# Editing a minibinder against an ArnR1-like winged helix protein

The target is an ArnR1-like winged helix-turn-helix domain-containing protein from Archaea.

Target sequence: MPNVLRALACHGRLKPTHITYKANVNCSALKACLDFLMERNLIKEQSINKKRQTRKVYSITDLGLTALRNVKKINNALHVFEEPNIPGIELPYENMRTPF

Starting binder sequence: PSDPEMKKLAKKLLEILVALVGEVHVPDETSDVMDELFEAANAKKGPARKMRKPIKKLHKLVKKLVKKTGSKKAKQALKLIEKMAKLLGVPPN

The predicted pose of the binder on its target:
């Protein structure tokens, strides 16, 4: 679930296919993850009109950003250091270890 | 076909298509229809019926993608799309 918050924090408003791709989350788990995050007001859902159809897009809230920063503080305090698979040119600070 | 069975097939198809997005260039139109399928598969009422339109659209788009790329995953996705179309009563071609 932090991966979804991180993807939205990094990329802004995303449609479900892009969340799955950017956050590396299974499509089968995505609905439950989005529902959980919306229930806690960490993300918000917006409807937009595209090609005469309503599409759902998702964005991180201020509370979601706070939760993400608090997860980072906890991981730093515990000295949890997970190596990401770094392609060397991703966000400079975000290429360091991510919390689980 | 039952709604749970069609939901399971839709989730499997979406996983194949998302993996395909990492292998080849997938046009925005195709990813938009993948989002339509995701919405239909998670619909509270009538998910199987709501899948008919996105499956028809995906058949055209993924068929083009198979032709352009020759991708094994795209061929795999196309086979599953055709299975789902038959189960949903979507006419072939």
């Amino acid at each position: 679930m932090p991966n979804v918050l991180r993807a939205l924090a990094c990329h802004g408003r995303l449609k479900p296919t892009h969340i799955t791709y950017k956050a590396n989350v299974n499509c089968s788990a995505l609905k439950a993850c989005l529902d959980f995050l919306m229930e806690r007001n960490l993300i918000k859902e917006q409807s937009i009109n595209k090609k005469r159809q309503t599409r759902k897009v998702y964005s991180i809230t201020d509370l979601g950003l706070t939760a993400l920063r608090n997860v980072k503080k906890i991981n730093n305090a515990l000295h949890v250091f997970e190596e990401p698979n770094i392609p060397g040119i991703e966000l400079p600070y975000e290429n360091m270890r991510t919390p689980f | 076909p039952s709604d749970p069975e069609m939901k399971k097939l839709a989730k499997k198809l979406l996983e194949i298509l998302v993996a395909l997005v990492g292998e080849v260039h997938v046009p925005d139109e195709t990813s938009d229809v993948m989002d339509e399928l995701f919405e239909a598969a998670n619909a509270k009422k009538g998910p199987a019926r709501k899948m008919r339109k996105p499956i028809k659209k995906l058949h055209k788009l993924v068929k083009k993608l198979v032709k352009k790329t020759g991708s094994k995953k795209a061929k795999q996705a196309l086979k599953l799309i055709e299975k789902m179309a038959k189960l949903l009563g979507v006419p072939p071609n």

All structures and effects on binding described here are computed predictions, not laboratory measurements.

## 1. D28L/E29M

What happens when two acidic residues in the binder's second helix become hydrophobic?

Result: Predicted affinity is much lower, and the starting design remains the parent, the design on which the next edits are made. Binder Asp28 only grazes target Lys15 and binder Glu29 has no steady partner, yet the candidate cannot be placed reliably on the target. Such sparse contacts do not explain the loss.

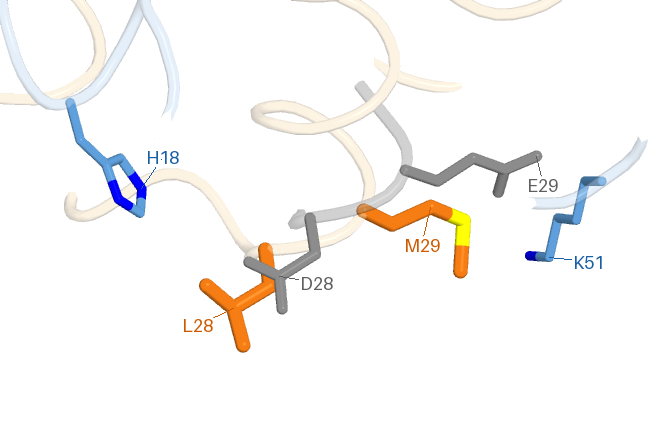
D28L/E29M near target His18 and Lys51, with old side chains in gray, new ones in orange and target residues in blue. These views use one predicted model apiece and draw its polar contacts as dashes; a bond that most other predictions lack is treated as absent in the text.

## 2. L14P/S31Q

How does the binder fare with proline in its first helix and glutamine in its second?

Result: The pair is predicted to destabilize the complex severely and is dropped. In the parent, Leu14 rests on target Cys27, while Ser31 hydrogen-bonds to target Lys15 and Thr17. The candidate has no convincing bound arrangement. Proline may disrupt the helix, or glutamine may crowd the serine's site.

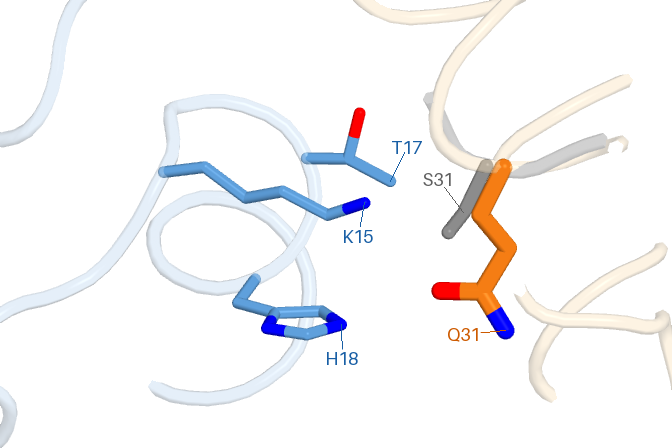
S31Q laid onto the parent's pose, beside target Lys15, Thr17 and His18.

## 3. E36F

What does an aromatic ring do in place of binder Glu36, on the second helix?

Result: The edit is predicted to be neutral, so the parent stays. Glutamate only brushes target Gln53, whereas phenylalanine lies against target Gln53 and Arg55. The added contact with these polar side chains brings no evident advantage.

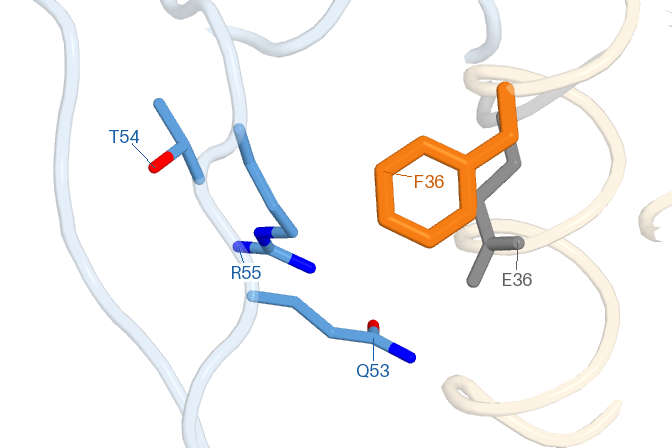
E36F with target Gln53, Thr54 and Arg55.

## 4. D35Y

What if the neighboring binder residue, Asp35, becomes tyrosine?

Result: This is predicted to be strongly deleterious and is not kept. The aspartate nestles against target Lys15, Pro16 and Thr17, forming a salt bridge with the lysine and hydrogen bonds to the threonine's backbone and side chain. With tyrosine, no dependable pose emerges. A bulky, uncharged ring probably cannot reproduce this compact polar network.

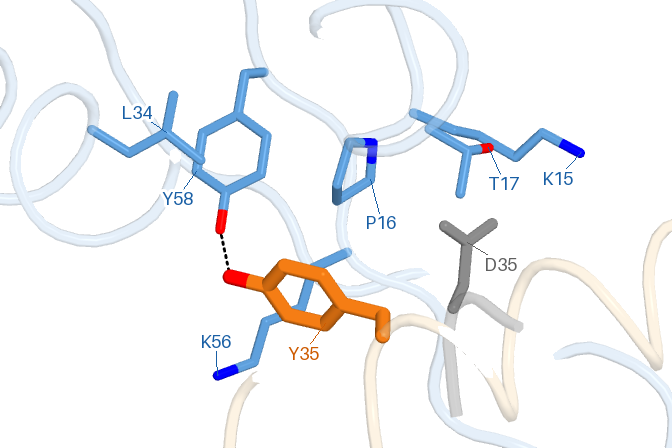
D35Y with nearby target residues, including Lys15, Pro16 and Thr17.

## 5. E15N/E39W

What follows from trading a glutamate on each binder helix, one for asparagine and one for tryptophan?

Result: Predicted affinity is higher, and the candidate becomes the parent. Binder Asn15 hydrogen-bonds to the backbone of target Cys27, which the glutamate hardly reached. Binder Glu39 lay against target Lys56 alone, while Trp39 also covers target Pro16, Lys31 and Tyr58. A broad ring plausibly suits this patch of rings and lysine hydrocarbon stems. Binder Asp35 loses its salt bridge to target Lys15, and the net gain cannot be assigned to either edit alone.

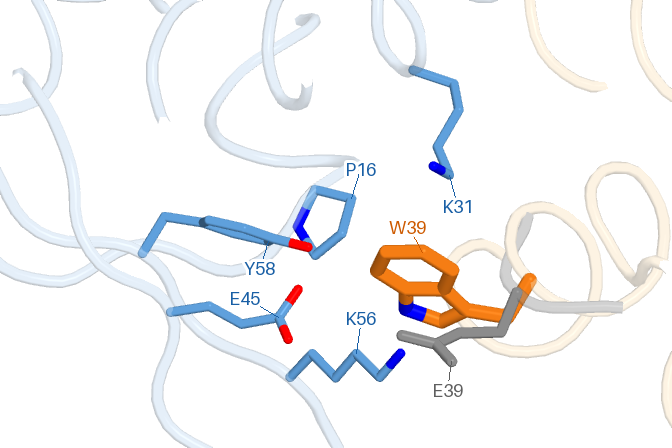
E39W among target Pro16, Lys31, Glu45, Lys56 and Tyr58.

## 6. D32Y/N42Y

How do two tyrosines on the binder's second helix affect the complex?

Result: They are predicted to destabilize it greatly, and the parent stands. Binder Asp32 had formed salt bridges with target Lys15 and Arg55, and binder Asn42 had leaned on target Lys31. The candidate's position on the target is uncertain. Lost charge pairing is a plausible cause, though bulk at either site could contribute.

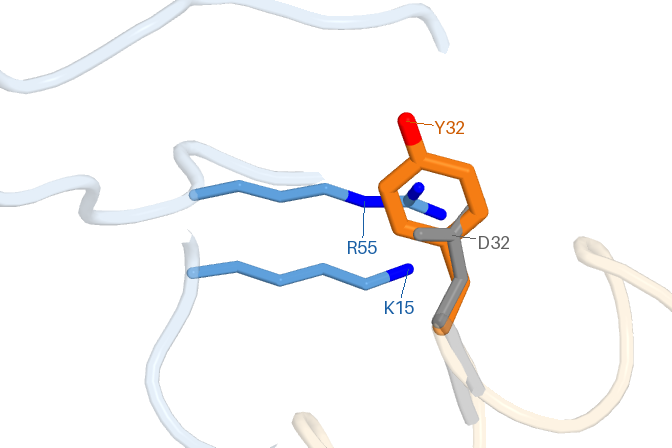
D32Y beside target Lys15 and Arg55.

## 7. G22I/N42Q

What comes of enlarging Gly22 on the binder's first helix and Asn42 on its second?

Result: Predicted affinity is lower, so neither edit is kept. Isoleucine presses on target Tyr21, which glycine scarcely touched, and glutamine preserves the asparagine's contact with target Lys31. The contacts alone do not account for the decline.

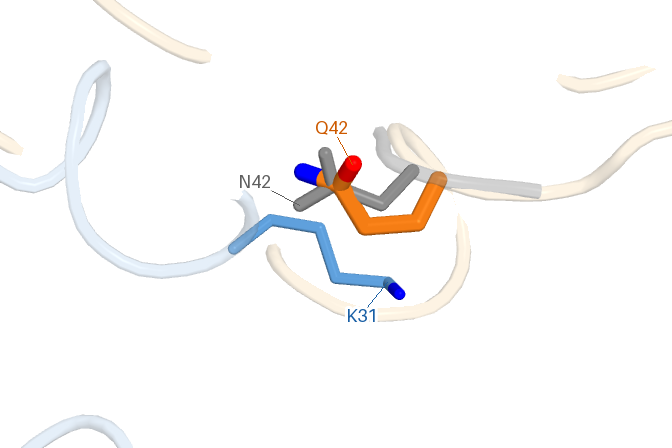
N42Q next to target Lys31.

## 8. V18I/W39E

What if binder Val18, on the first helix, becomes isoleucine while position 39 returns to glutamate?

Result: The combination is predicted to be deleterious and is set aside. Binder Ile18 keeps valine's contact with target Thr20 but not with Tyr21. Binder Glu39 reaches only target Lys56, giving up Pro16, Lys31 and Tyr58. The shrunken patch may explain the loss, even though binder Asp35 regains its salt bridge to target Lys15.

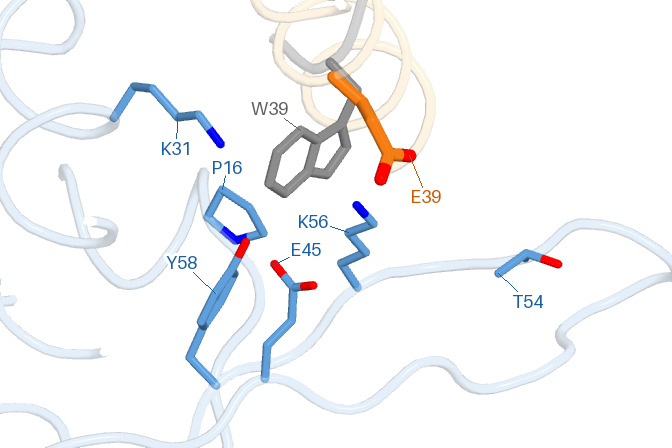
W39E with surrounding target residues, including Pro16, Lys31, Lys56 and Tyr58.

## 9. V21M

How does methionine compare with valine at position 21 of the binder's first helix?

Result: It is predicted to stabilize the complex substantially, making this candidate the new parent. Both side chains sit against target Tyr21, but the longer, more flexible methionine may fit the ring better, and sulfur often pairs well with aromatic rings. Elsewhere, binder Asp32 gains a salt bridge to target Lys50.

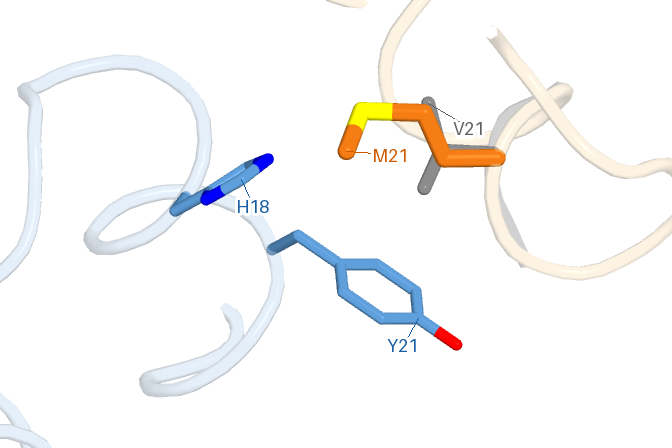
V21M near target His18 and Tyr21.

## 10. D35E

What is the effect of lengthening binder Asp35 while keeping its charge?

Result: Predicted affinity is far lower, and aspartate stays. Glutamate still meets target Lys15, Pro16 and Thr17 and hydrogen-bonds to the threonine. However, binder Met21 loses contact with target Tyr21, and the backbone of binder Ser31 no longer bonds to target Thr17. The extra carbon may shift the binder out of position. Together with D35Y, this suggests that the site needs a short side chain.

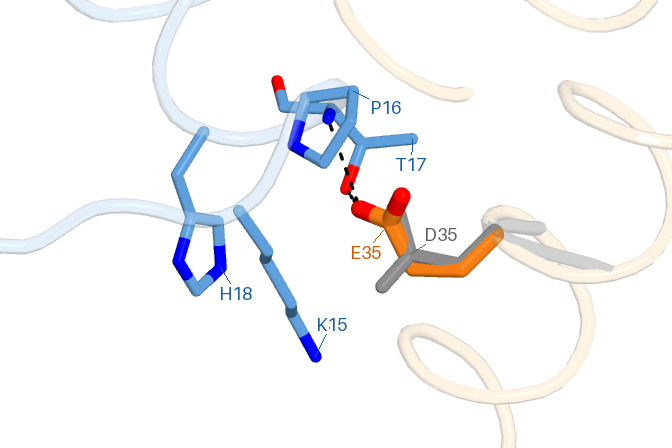
D35E with the parent laid onto the new pose, beside target Lys15, Pro16, Thr17 and His18.

## 11. E29Y/M34N

How does the binder respond to tyrosine and asparagine at these second-helix positions?

Result: The edits are predicted to be highly deleterious and are discarded. Binder Glu29 skims target Lys51, while the tyrosine finds no lasting partner. Binder Asn34 touches target Thr17, as methionine did. The contacts offer little explanation, although losing negative charge or hydrophobic bulk could matter.

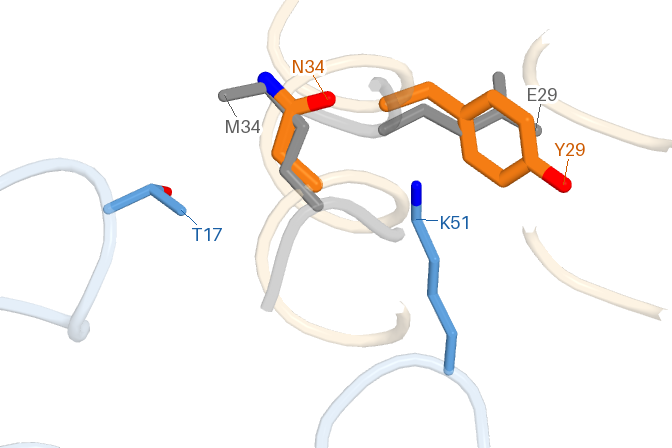
E29Y/M34N with target Thr17 and Lys51.

## 12. N15Y/S31R

What happens when a small polar residue on each binder helix gives way to a large one?

Result: The complex is predicted to be sharply destabilized, so the parent is retained. Binder Asn15 had hydrogen-bonded to target Asn26 and the Cys27 backbone, and binder Ser31 to target Lys15 and Thr17. The candidate yields no trustworthy pose. Either replacement may be too large, and arginine would also bring positive charge close to target Lys15.

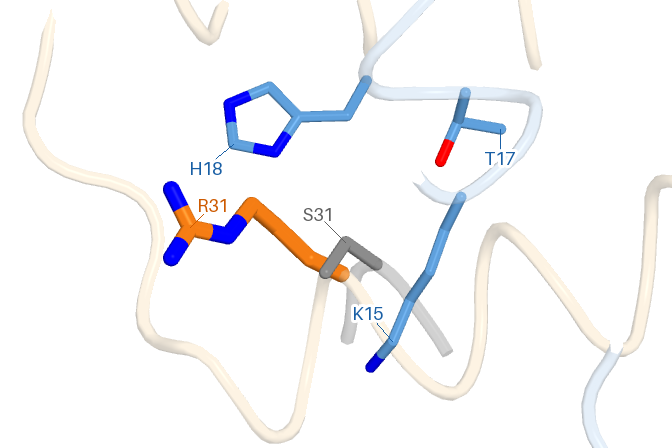
S31R near target Lys15, Thr17 and His18.

## 13. D32E/W39S

What do a longer acid at binder position 32 and a serine at 39 do together?

Result: Predicted affinity falls steeply, and the parent is unchanged. Binder Glu32 keeps the salt bridges to target Lys15, Lys50 and Arg55, though it no longer packs against the arginine. Binder Ser39 makes no steady contact, vacating the tryptophan's patch. That loss seems a likely contributor, but the two edits are not separated here.

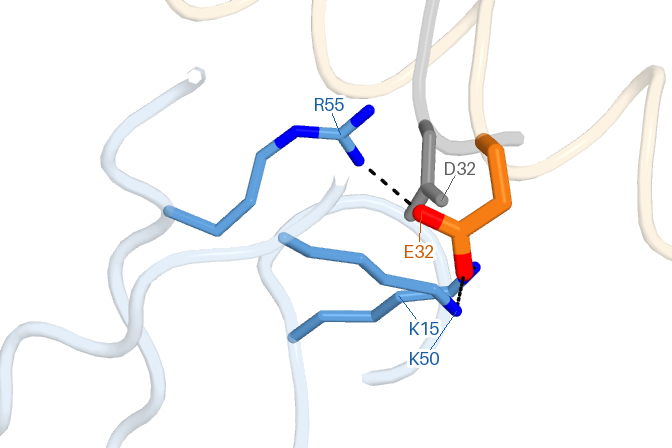
D32E among target Lys15, Lys50 and Arg55.

## 14. G22L

How does leucine fare in place of binder Gly22?

Result: The edit is predicted to be severely deleterious, and glycine stays. Leucine turns a glancing contact with target Tyr21 into packing, as isoleucine did in G22I/N42Q. Both candidates fall behind their parents, so this spot may lack room for bulk or depend on glycine's backbone flexibility.

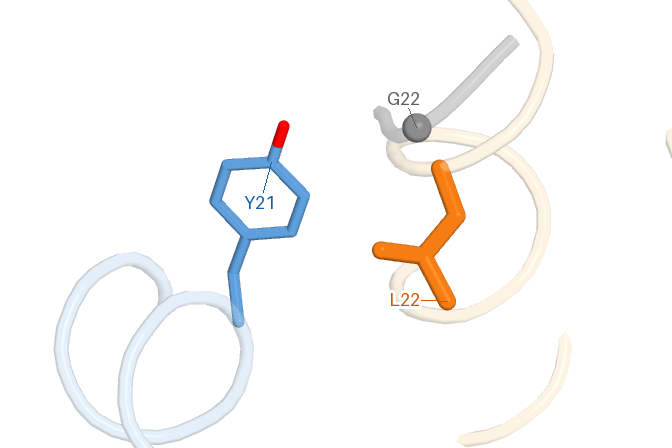
G22L beside target Tyr21.

## 15. S31T

What changes when binder Ser31 gains a methyl group?

Result: Predicted affinity is about the same, and serine is retained. Threonine preserves the hydrogen bond to target Lys15 and rests on target Thr17, in place of the bond made by the serine's backbone. Binder Asp32 loses its salt bridge to target Lys50. A small hydroxyl-bearing side chain appears sufficient here.

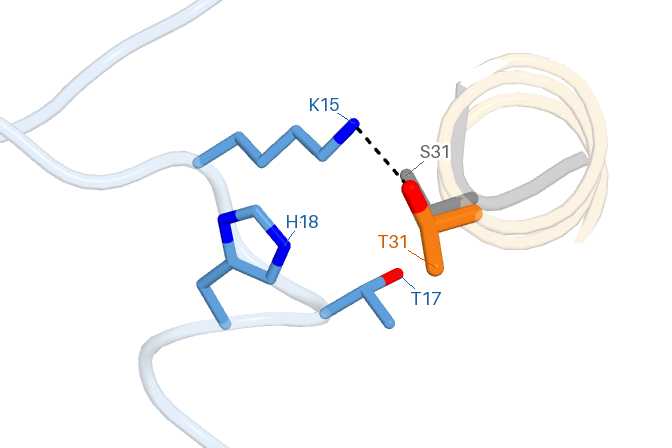
S31T with target Lys15, Thr17 and His18.

## 16. K11L/E36D

What comes of a leucine on the binder's first helix and a shorter acid on its second?

Result: The pair is predicted to be beneficial and is carried forward in a new parent. Binder Lys11 lay against target Ser28, and leucine extends that contact to target Cys27. Binder Asp36 keeps the glutamate's salt bridge to target Arg55, while binder Asp28 gains salt bridges to target Lys15 and Lys50. Added packing and less positive charge facing a basic surface may both help, though neither edit is tested alone.

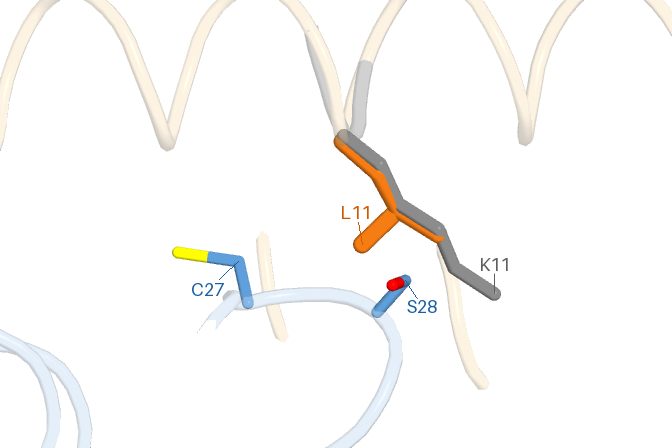
K11L beside target Cys27 and Ser28.

## 17. V18I

What does isoleucine at binder position 18 do on its own?

Result: It is predicted to be neutral, so valine stays. Isoleucine keeps the contacts with target Thr20 and Tyr21 and adds Cys27, while binder Asn15 stops packing against that cysteine. This points to W39E as the likelier source of the loss in candidate 8, although the parent has changed since then.

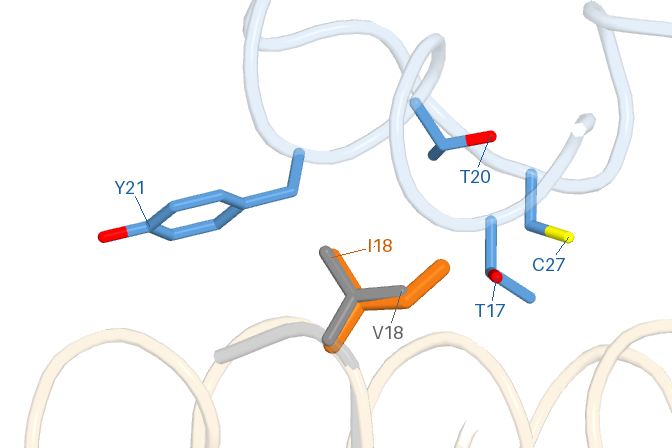
V18I among target Thr17, Thr20, Tyr21 and Cys27.

## 18. M34Q

How does glutamine compare with methionine at binder position 34?

Result: Predicted affinity is essentially unchanged, and the parent stands. Both side chains lie against target Thr17, so a polar residue of similar length seems acceptable. Polarity at this position is therefore unlikely to be the whole explanation for E29Y/M34N.

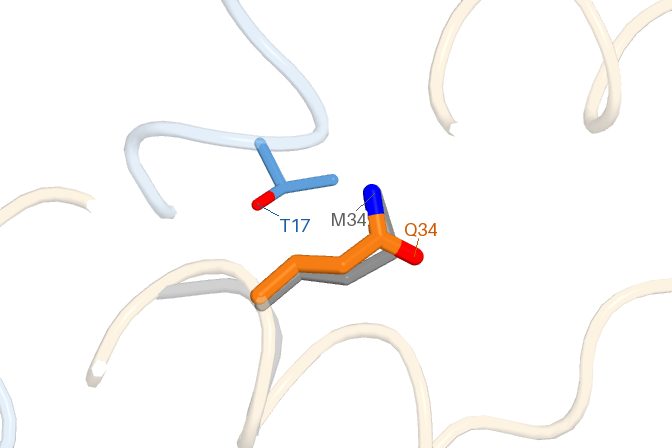
M34Q next to target Thr17.

## The final design

The best design overall is candidate 16, which carries K11L/E15N/V21M/E36D/E39W. Its predicted affinity is much higher than that of the starting design, and its interface is modelled with confidence.

Final binder sequence: PSDPEMKKLALKLLNILVALMGEVHVPDETSDVMDDLFWAANAKKGPARKMRKPIKKLHKLVKKLVKKTGSKKAKQALKLIEKMAKLLGVPPN

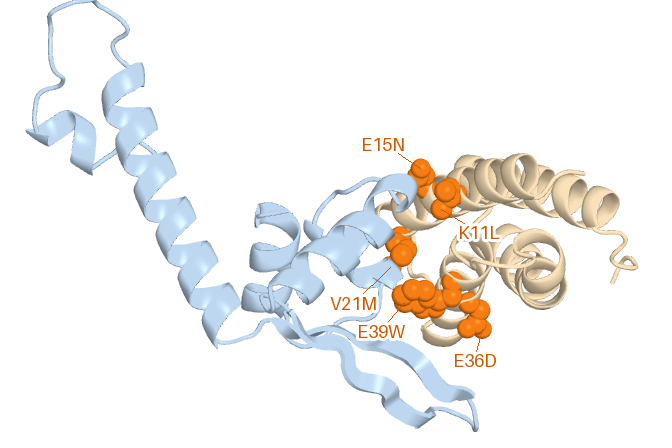
The whole final complex, with the target in pale blue, the binder in pale orange and side chains that differ from the start as orange spheres.

## What this target wants from a binder

On the binder's second helix, the predictions favor acidic residues at positions 28, 32 and 36, facing the basic cluster of target Lys15, Lys50 and Arg55, although position 36 also tolerates phenylalanine. Beside target Lys15 and Thr17, they favor aspartate at binder position 35 and serine or threonine at 31. Further along, binder Trp39 covers target Pro16, Lys31, Lys56 and Tyr58, next to the unedited binder Phe38.

On the first helix, the favored pattern is mostly hydrophobic. Binder Met21 meets target Tyr21, valine or isoleucine at binder position 18 meets target Thr20 and Tyr21, and binder Leu11 and Leu14 meet target Cys27. Binder Asn15 adds hydrogen bonds to target Asn26 and the Cys27 backbone. Of the retained edits, only V21M shows its predicted benefit in isolation.

The clearest things to avoid are a larger side chain at binder position 35 and bulk at 22. Paired edits also argue, less directly, against removing Trp39, stripping the acids at 28, 29 or 32, placing proline at 14, or putting a long side chain at 31. Extra contact does not by itself raise predicted affinity on this target, where side-chain length appears to matter alongside charge.